# Side-chain swaps in a minibinder against a bacterial HD domain protein

A phenylalanine on a helix of the target, a bacterial HD domain protein, lay at the centre of the binding site, with methionines nearby and a polar rim to one side. All structures and binding outcomes here came from computation rather than measurement.

Target sequence: MDINSAMIKKAINLAFSAHEGQTDKGDMAYIMHPFYIASKLNDEDEIITALLHDTLEDSDLTKKDLINAGFNTNIVEAVDTLTRNNEDYFYYISRIKKNNLARKIKILDLKHNMDLSRLDKITSEDIKRYEKYKKAIEILTDNKE

Starting binder, 79 residues: DVDEEAEEAFEDIIDNDKSEDAPEEAFVALMRLYNRFQRELRRAKRNGRDNRSLKRYLVRKIWRVLRKFRRLLLRRDQQ

Predicted complex (target, then binder):
Amino acid sequence: MDINSAMIKKAINLAFSAHEGQTDKGDMAYIMHPFYIASKLNDEDEIITALLHDTLEDSDLTKKDLINAGFNTNIVEAVDTLTRNNEDYFYYISRIKKNNLARKIKILDLKHNMDLSRLDKITSEDIKRYEKYKKAIEILTDNKE
Amino acid sequence: DVDEEAEEAFEDIIDNDKSEDAPEEAFVALMRLYNRFQRELRRAKRNGRDNRSLKRYLVRKIWRVLRKFRRLLLRRDQQ
């Protein structure tokens, strides 16, 4: 990740602000999630999209805020696509599949969230969520259109 | 104590944290700590037993390095 890129720095600062005070179930800073995904990427648009992928869902940031910050159309549309509205989960996954940038980020997002070792106790709800995410990955990696 | 390699890794991370002048080094240290933390979580699940003191130490250290990274990034942002 090129920290000297102005747009990557801006994305990191927005992610810090968006996830301020947020933790996961293990008291880990939530921002480690987008940082983990970004660390697996080399392309700048992919890195920025990973950094911002939960910001519209988890904060007061809006699509307009991302545009006004100067992020390009590919990034803004991918982050918007990754943001779930009140919709069927697998319809949401099917929308993501149609956007190559969003699709790549979502696969990494799901793989990180599927790691059950992050939970102290695994409930039946956790197993149901794992199976849902496994199915989502199968859809996203399926070469059938 | 019980795991000399783990203690040496923590000392290296602490030394890097104290000498960090560039946000790139802080980010590398942060991801190294996080990857270690994830490995400890997986090891604990396999063994049915975990080292809660080590896990809490890593979470606290990650928070400290994370705050340093943010501060370094803000200074660079003003240039």

That phenylalanine, target F35, was surrounded by F27, L30 and M31 from binder helix 2 and L66 and F69 from helix 3. Binder Y34 lay against target M28, M32 and Y36, while binder R42 and K45 reached the rim at D115 to D120. A script chose the swaps, and each variant was compared with the parent, the best design up to that point.

## E24M and F27Q

These helix 2 swaps were predicted to leave the complex about as stable. Binder Q27 kept the contact with target M1 but lost F35 and S39. Binder M24 took over from P23 against target I3, possibly compensating. The starting design remained the parent.

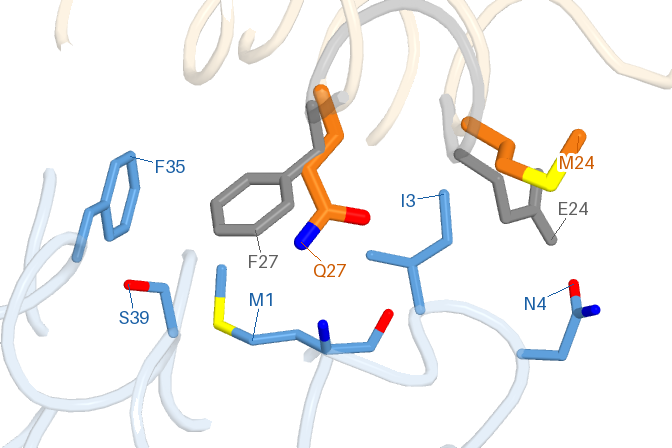
F27Q and E24M near target M1, I3 and F35, with old side chains gray, new ones orange and target residues blue. Throughout, dashed lines are the polar contacts of just the one model drawn; only those that persist from model to model count as bonds in the text.

## L30K and D77G

Upon these swaps, the modelled complex formed far less readily. No reliable binding arrangement emerged. Binder L30 had rested on target M32 and F35, where a charge would probably be costly to bury, although the helix 3 glycine, distant from that patch, could also have contributed. Both were discarded.

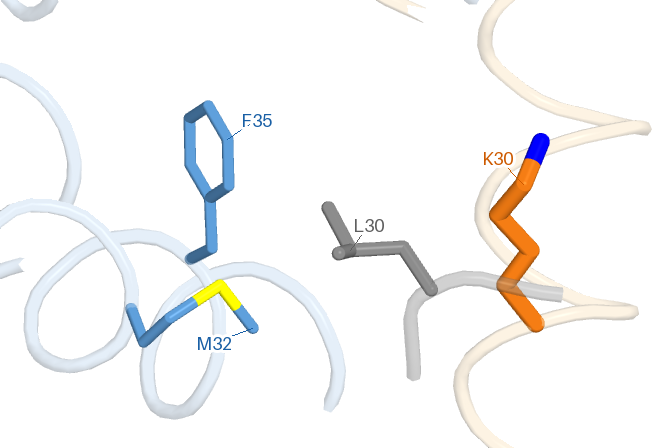
L30K laid onto the parent's pose, beside target M32 and F35.

## F27I and L41R

For this variant, predicted affinity fell sharply. Binder I27 kept target F35 and gained I12 but lost M1 and S39. On the same helix, R41 formed a salt bridge with target D115, yet binder M31 lost target Y36 and binder L66 lost F35. Looser central packing may have outweighed the polar gain. The parent stood.

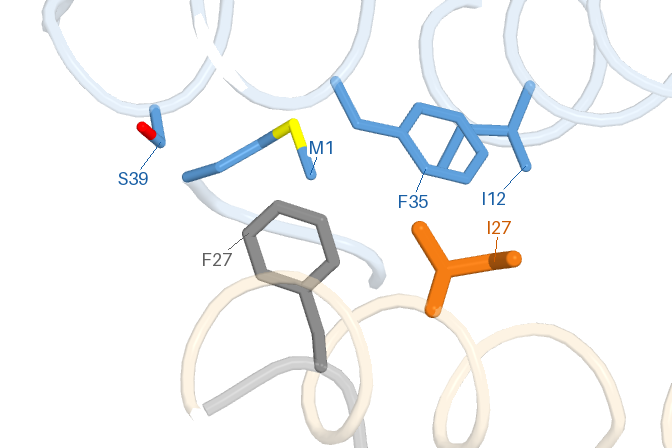
F27I with target M1, I12, F35 and S39.

## L30A and K45L

Expected affinity was maintained following these swaps. Binder A30 only grazed target M32, and L45 stayed against S117 without the lysine's hydrogen bonds to the L119 and D120 backbone. Neither the leucine's bulk nor those bonds appeared essential. Neither swap was retained.

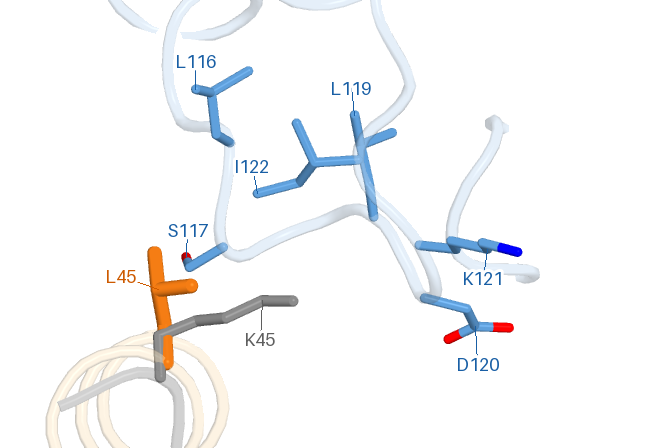
K45L beside target S117, L119 and D120.

## A26L, N51R and K55R

With these swaps, the modelled binder ended up binding about as well as before. Binder L26 made no lasting target contact. Loop residue R51 and helix 3 residue R55 newly hydrogen-bonded to the target backbone within S117 to L119, but binder M31 lost target M32 and Y36, perhaps cancelling the gain. The parent was unchanged.

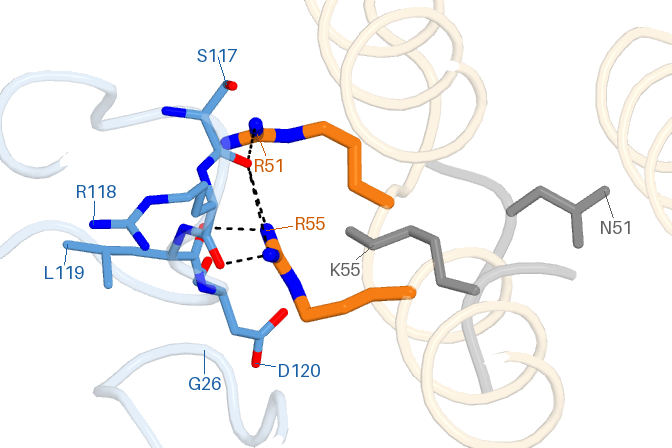
K55R and N51R near target S117 to D120.

## F27L and L41V

This pair was predicted to destabilize the complex. Binder L27 touched target M1 and I3 but no longer F35 or S39, while position 41 remained marginal. Lost aromatic packing was a plausible cause, though F27Q had shed the same contacts without a net penalty alongside E24M. The pair was dropped.

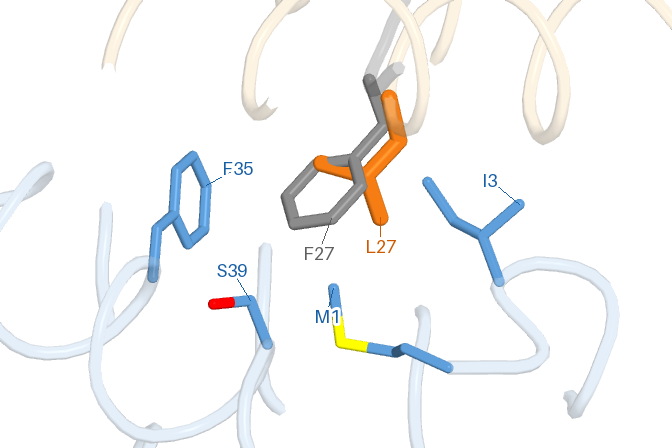
F27L with target M1, I3, F35 and S39.

## S53A, K55R and R76E

After these helix 3 swaps, the computed complex formed about as readily. Binder R55 again bonded to the target backbone from S117 to L119, A53 made no persistent contact, and E76, like the arginine, only brushed target K9. Extra rim bonds apparently added little, and the parent was kept.

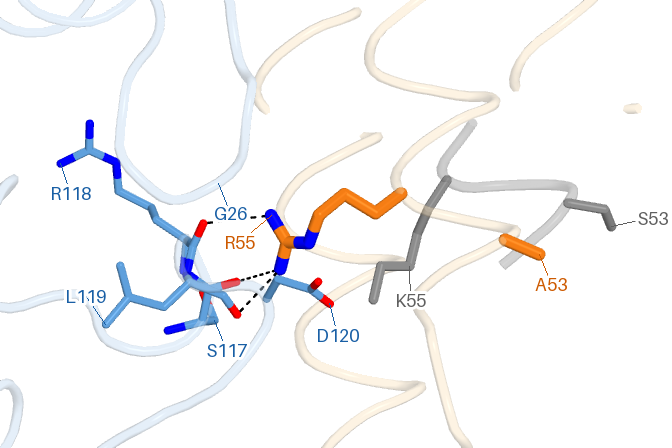
K55R and S53A, with target G26 and S117 to D120.

## P23M, V59A and L73P

Relative to the parent, predicted affinity fell. Binder residue 23 shifted from target I3 to K9, and A59 still met D27 and M28. Proline at binder position 73 may have distorted helix 3, consistent with nearby F69 losing target I3, but no swap was tested alone. All were discarded.

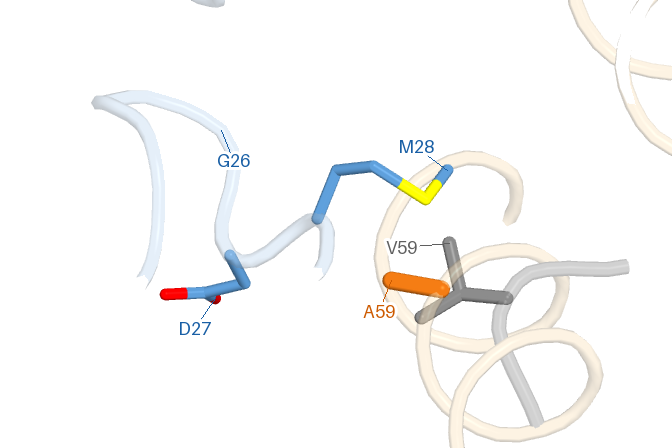
V59A beside target G26, D27 and M28.

## Q38E and L41K

Computed affinity was maintained with these helix 2 swaps. Both positions had been peripheral. Binder E38 now formed a salt bridge with target R118, and K41 bonded to its backbone. However, E38 also approached the negative target D115, so repulsion may have offset attraction. The parent stayed.

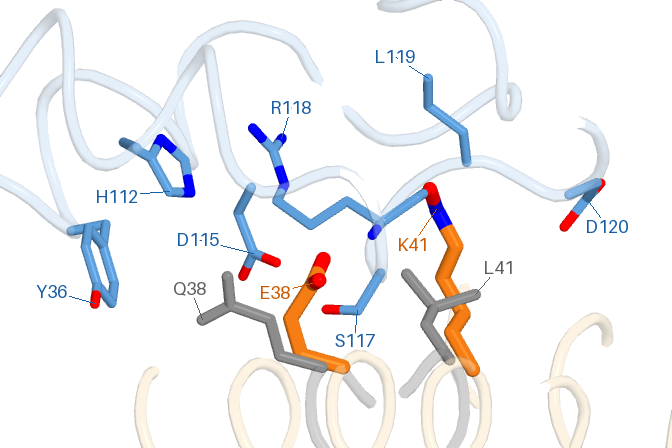
L41K and Q38E near target H112, D115 and R118.

## P23A, F37I and I62Y

With this set, the binder was predicted to bind worse. Binder A23 nearly lost target I3, while I37 kept M28. Binder Y62 retained target M28 and M32 and bonded to the A29 backbone, but L66 lost target F35, suggesting that the larger ring displaced helix 3. The set was dropped.

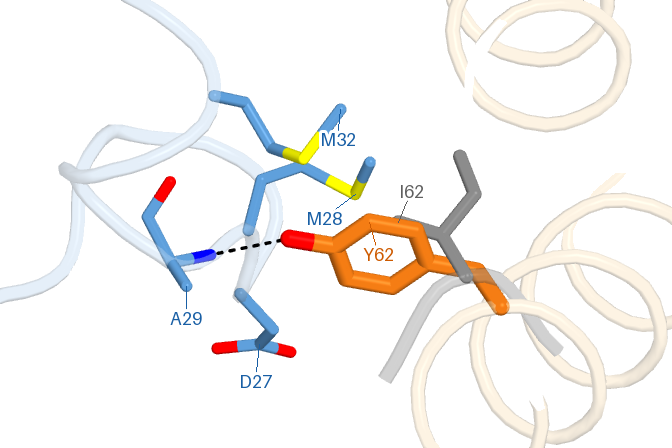
I62Y with target D27, M28, A29 and M32.

## F27H, M31L and D77E

These swaps strongly destabilized the modelled complex. Binder H27 kept target M1 and F35 but not S39, and L31 retained only F35, losing M32, Y36 and S39. Binder E77 had no stable contact, and R42 lost its salt bridge to target D115. Thinner central packing probably contributed. None was kept.

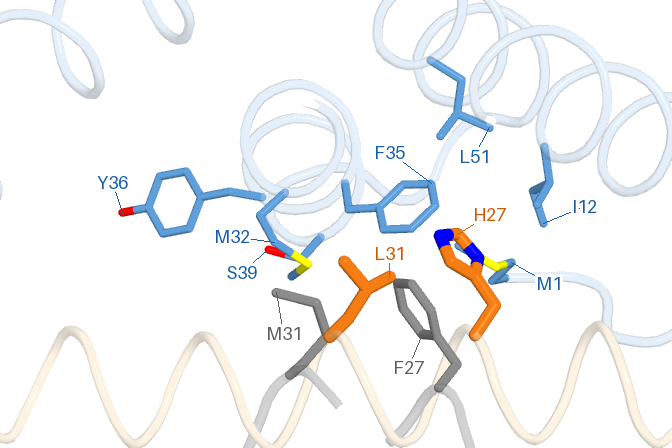
F27H and M31L with target M1, M32, F35, Y36 and S39.

## F27L and L30Y

Upon these swaps, the complex was predicted to form far less readily. No dependable pose was obtained. Because F27L had cost less alongside L41V, suspicion fell on tyrosine at binder position 30, which may have been too large for the space against target M32 and F35. The parent remained.

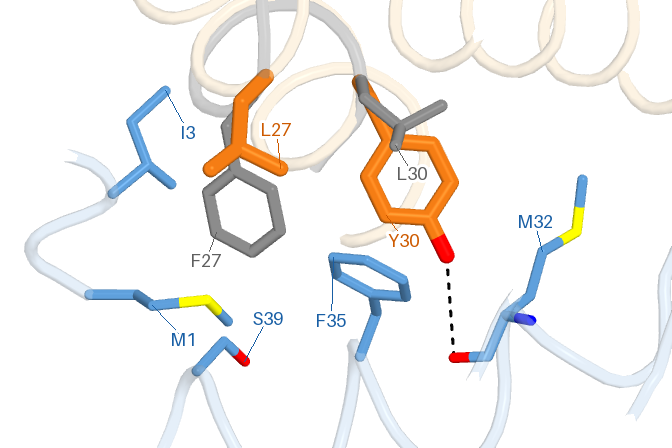
F27L and L30Y near target M1, M32 and F35.

## Y34L and Q38L

For this variant, expected affinity fell. Binder L34 kept target M32 and Y36 but lost M28 and, lacking a hydroxyl, the hydrogen bond to H112. Binder M31 also lost target M32 and Y36. New packing of binder L38 on target R118 apparently did not compensate, and the variant was discarded.

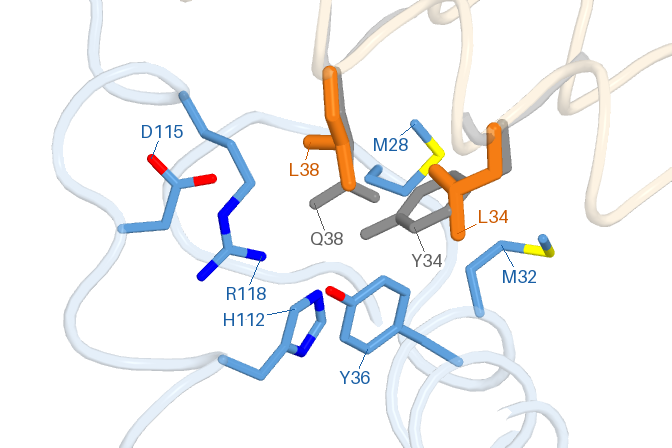
Y34L and Q38L with target M28, M32, Y36, H112 and R118.

## E24T, M31I and N51R

Predicted affinity increased following these swaps. Binder T24 hydrogen-bonded to target D2 and the I3 backbone, which the glutamate had barely reached, and removing a negative charge near D2 may also have helped. Binder I31 kept target F35 and S39 while giving up M32 and Y36. Binder R51 formed a salt bridge with target D120, although R42 lost its bridge to D115. N51R had also appeared in a neutral variant, and no swap could be credited alone. This variant became the parent.

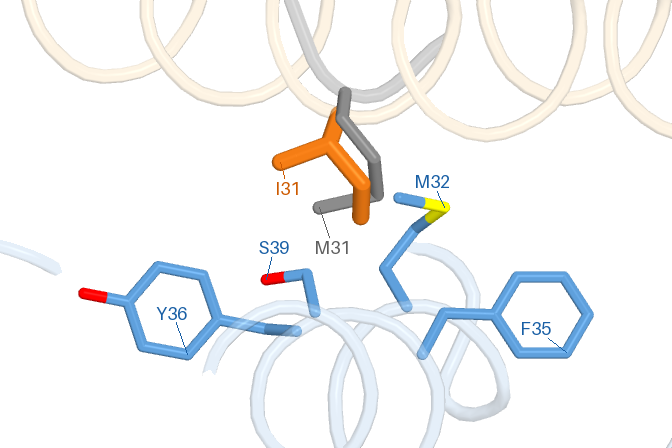
M31I with target M32, F35, Y36 and S39.

## F27L and Y34R

With these swaps, the modelled binder bound worse than the new parent. Binder L27 lost target S39. Binder R34 preserved the hydrogen bond to target H112 but lost M28 and Y36, suggesting that the bond could not replace ring packing, though F27L confounded the comparison. Neither was retained.

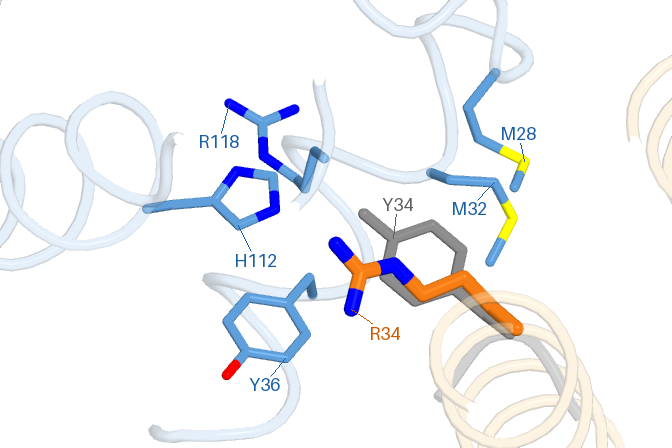
Y34R with target M28, M32, Y36 and H112.

## D21S and L72F

This pair was predicted to stabilize the complex. Binder S21, like the aspartate, only skimmed target N4, and F72 on helix 3 made no sustained target contact. Binder T24 gained packing on target D2, while F69 lost I3. The contacts did not explain the gain. This variant became the parent.

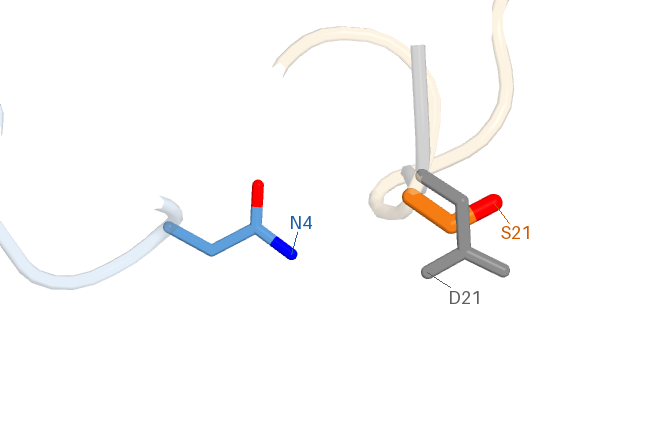
D21S beside target N4.

## F27V and I31N

After these swaps, the computed complex formed less readily. Binder V27 kept target F35 and gained I12 but lost M1, I3 and S39. Binder N31 hydrogen-bonded to target S39 but left F35, and T24 lost its bond to target D2. Smaller, more polar replacements probably covered this hydrophobic patch poorly. The parent was kept.

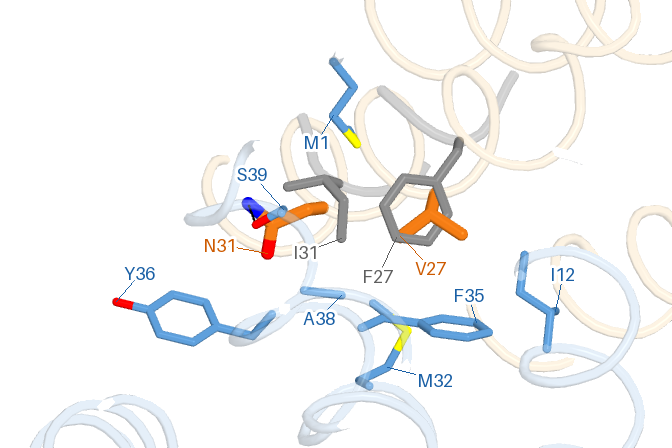
F27V and I31N with target M1, I12, F35, Y36 and S39.

## Final design

The best design carried D21S, E24T, M31I, N51R and L72F. It was predicted to bind better than the start, with a confidently modelled interface.

Final sequence: DVDEEAEEAFEDIIDNDKSESAPTEAFVALIRLYNRFQRELRRAKRNGRDRRSLKRYLVRKIWRVLRKFRRFLLRRDQQ

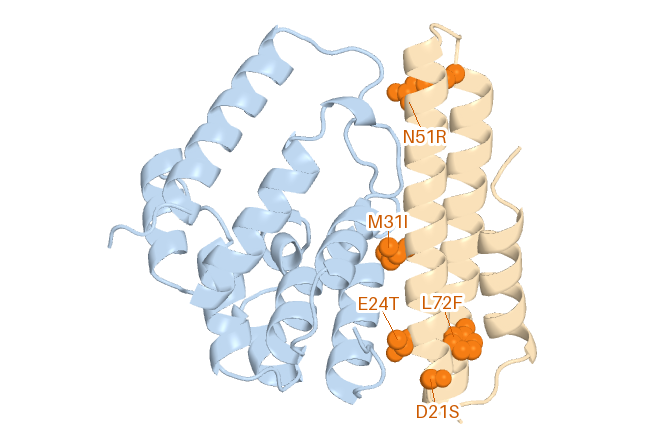
The final complex, with the target pale blue, the binder pale orange and the side chains that differ from the start as orange spheres.

## What the predictions favored

The predictions favored hydrophobic cover over target F35, M32 and M28, supplied by binder F27, L30, I31, Y34, V59, I62, L66 and F69. Phenylalanine was preferred at binder position 27, where every replacement accompanied a predicted loss except glutamine paired with E24M. Position 30 tolerated leucine or alanine, and position 31 suited isoleucine or methionine. Tyrosine at 34 combined ring packing with a hydrogen bond to target H112.

At the edges, the favored design placed a small hydrogen-bonding residue, binder T24, against target D2 to N4. It also paired binder R51 and K55 with target D120, and binder R70 with target E20. Additional rim bonds alone did not reliably raise predicted affinity.

The models argued against lysine or tyrosine at binder position 30, leucine or asparagine at 31, losing the ring at 34, tyrosine at 62 and proline within helix 3. Because every variant combined swaps, each of these preferences remained an inference.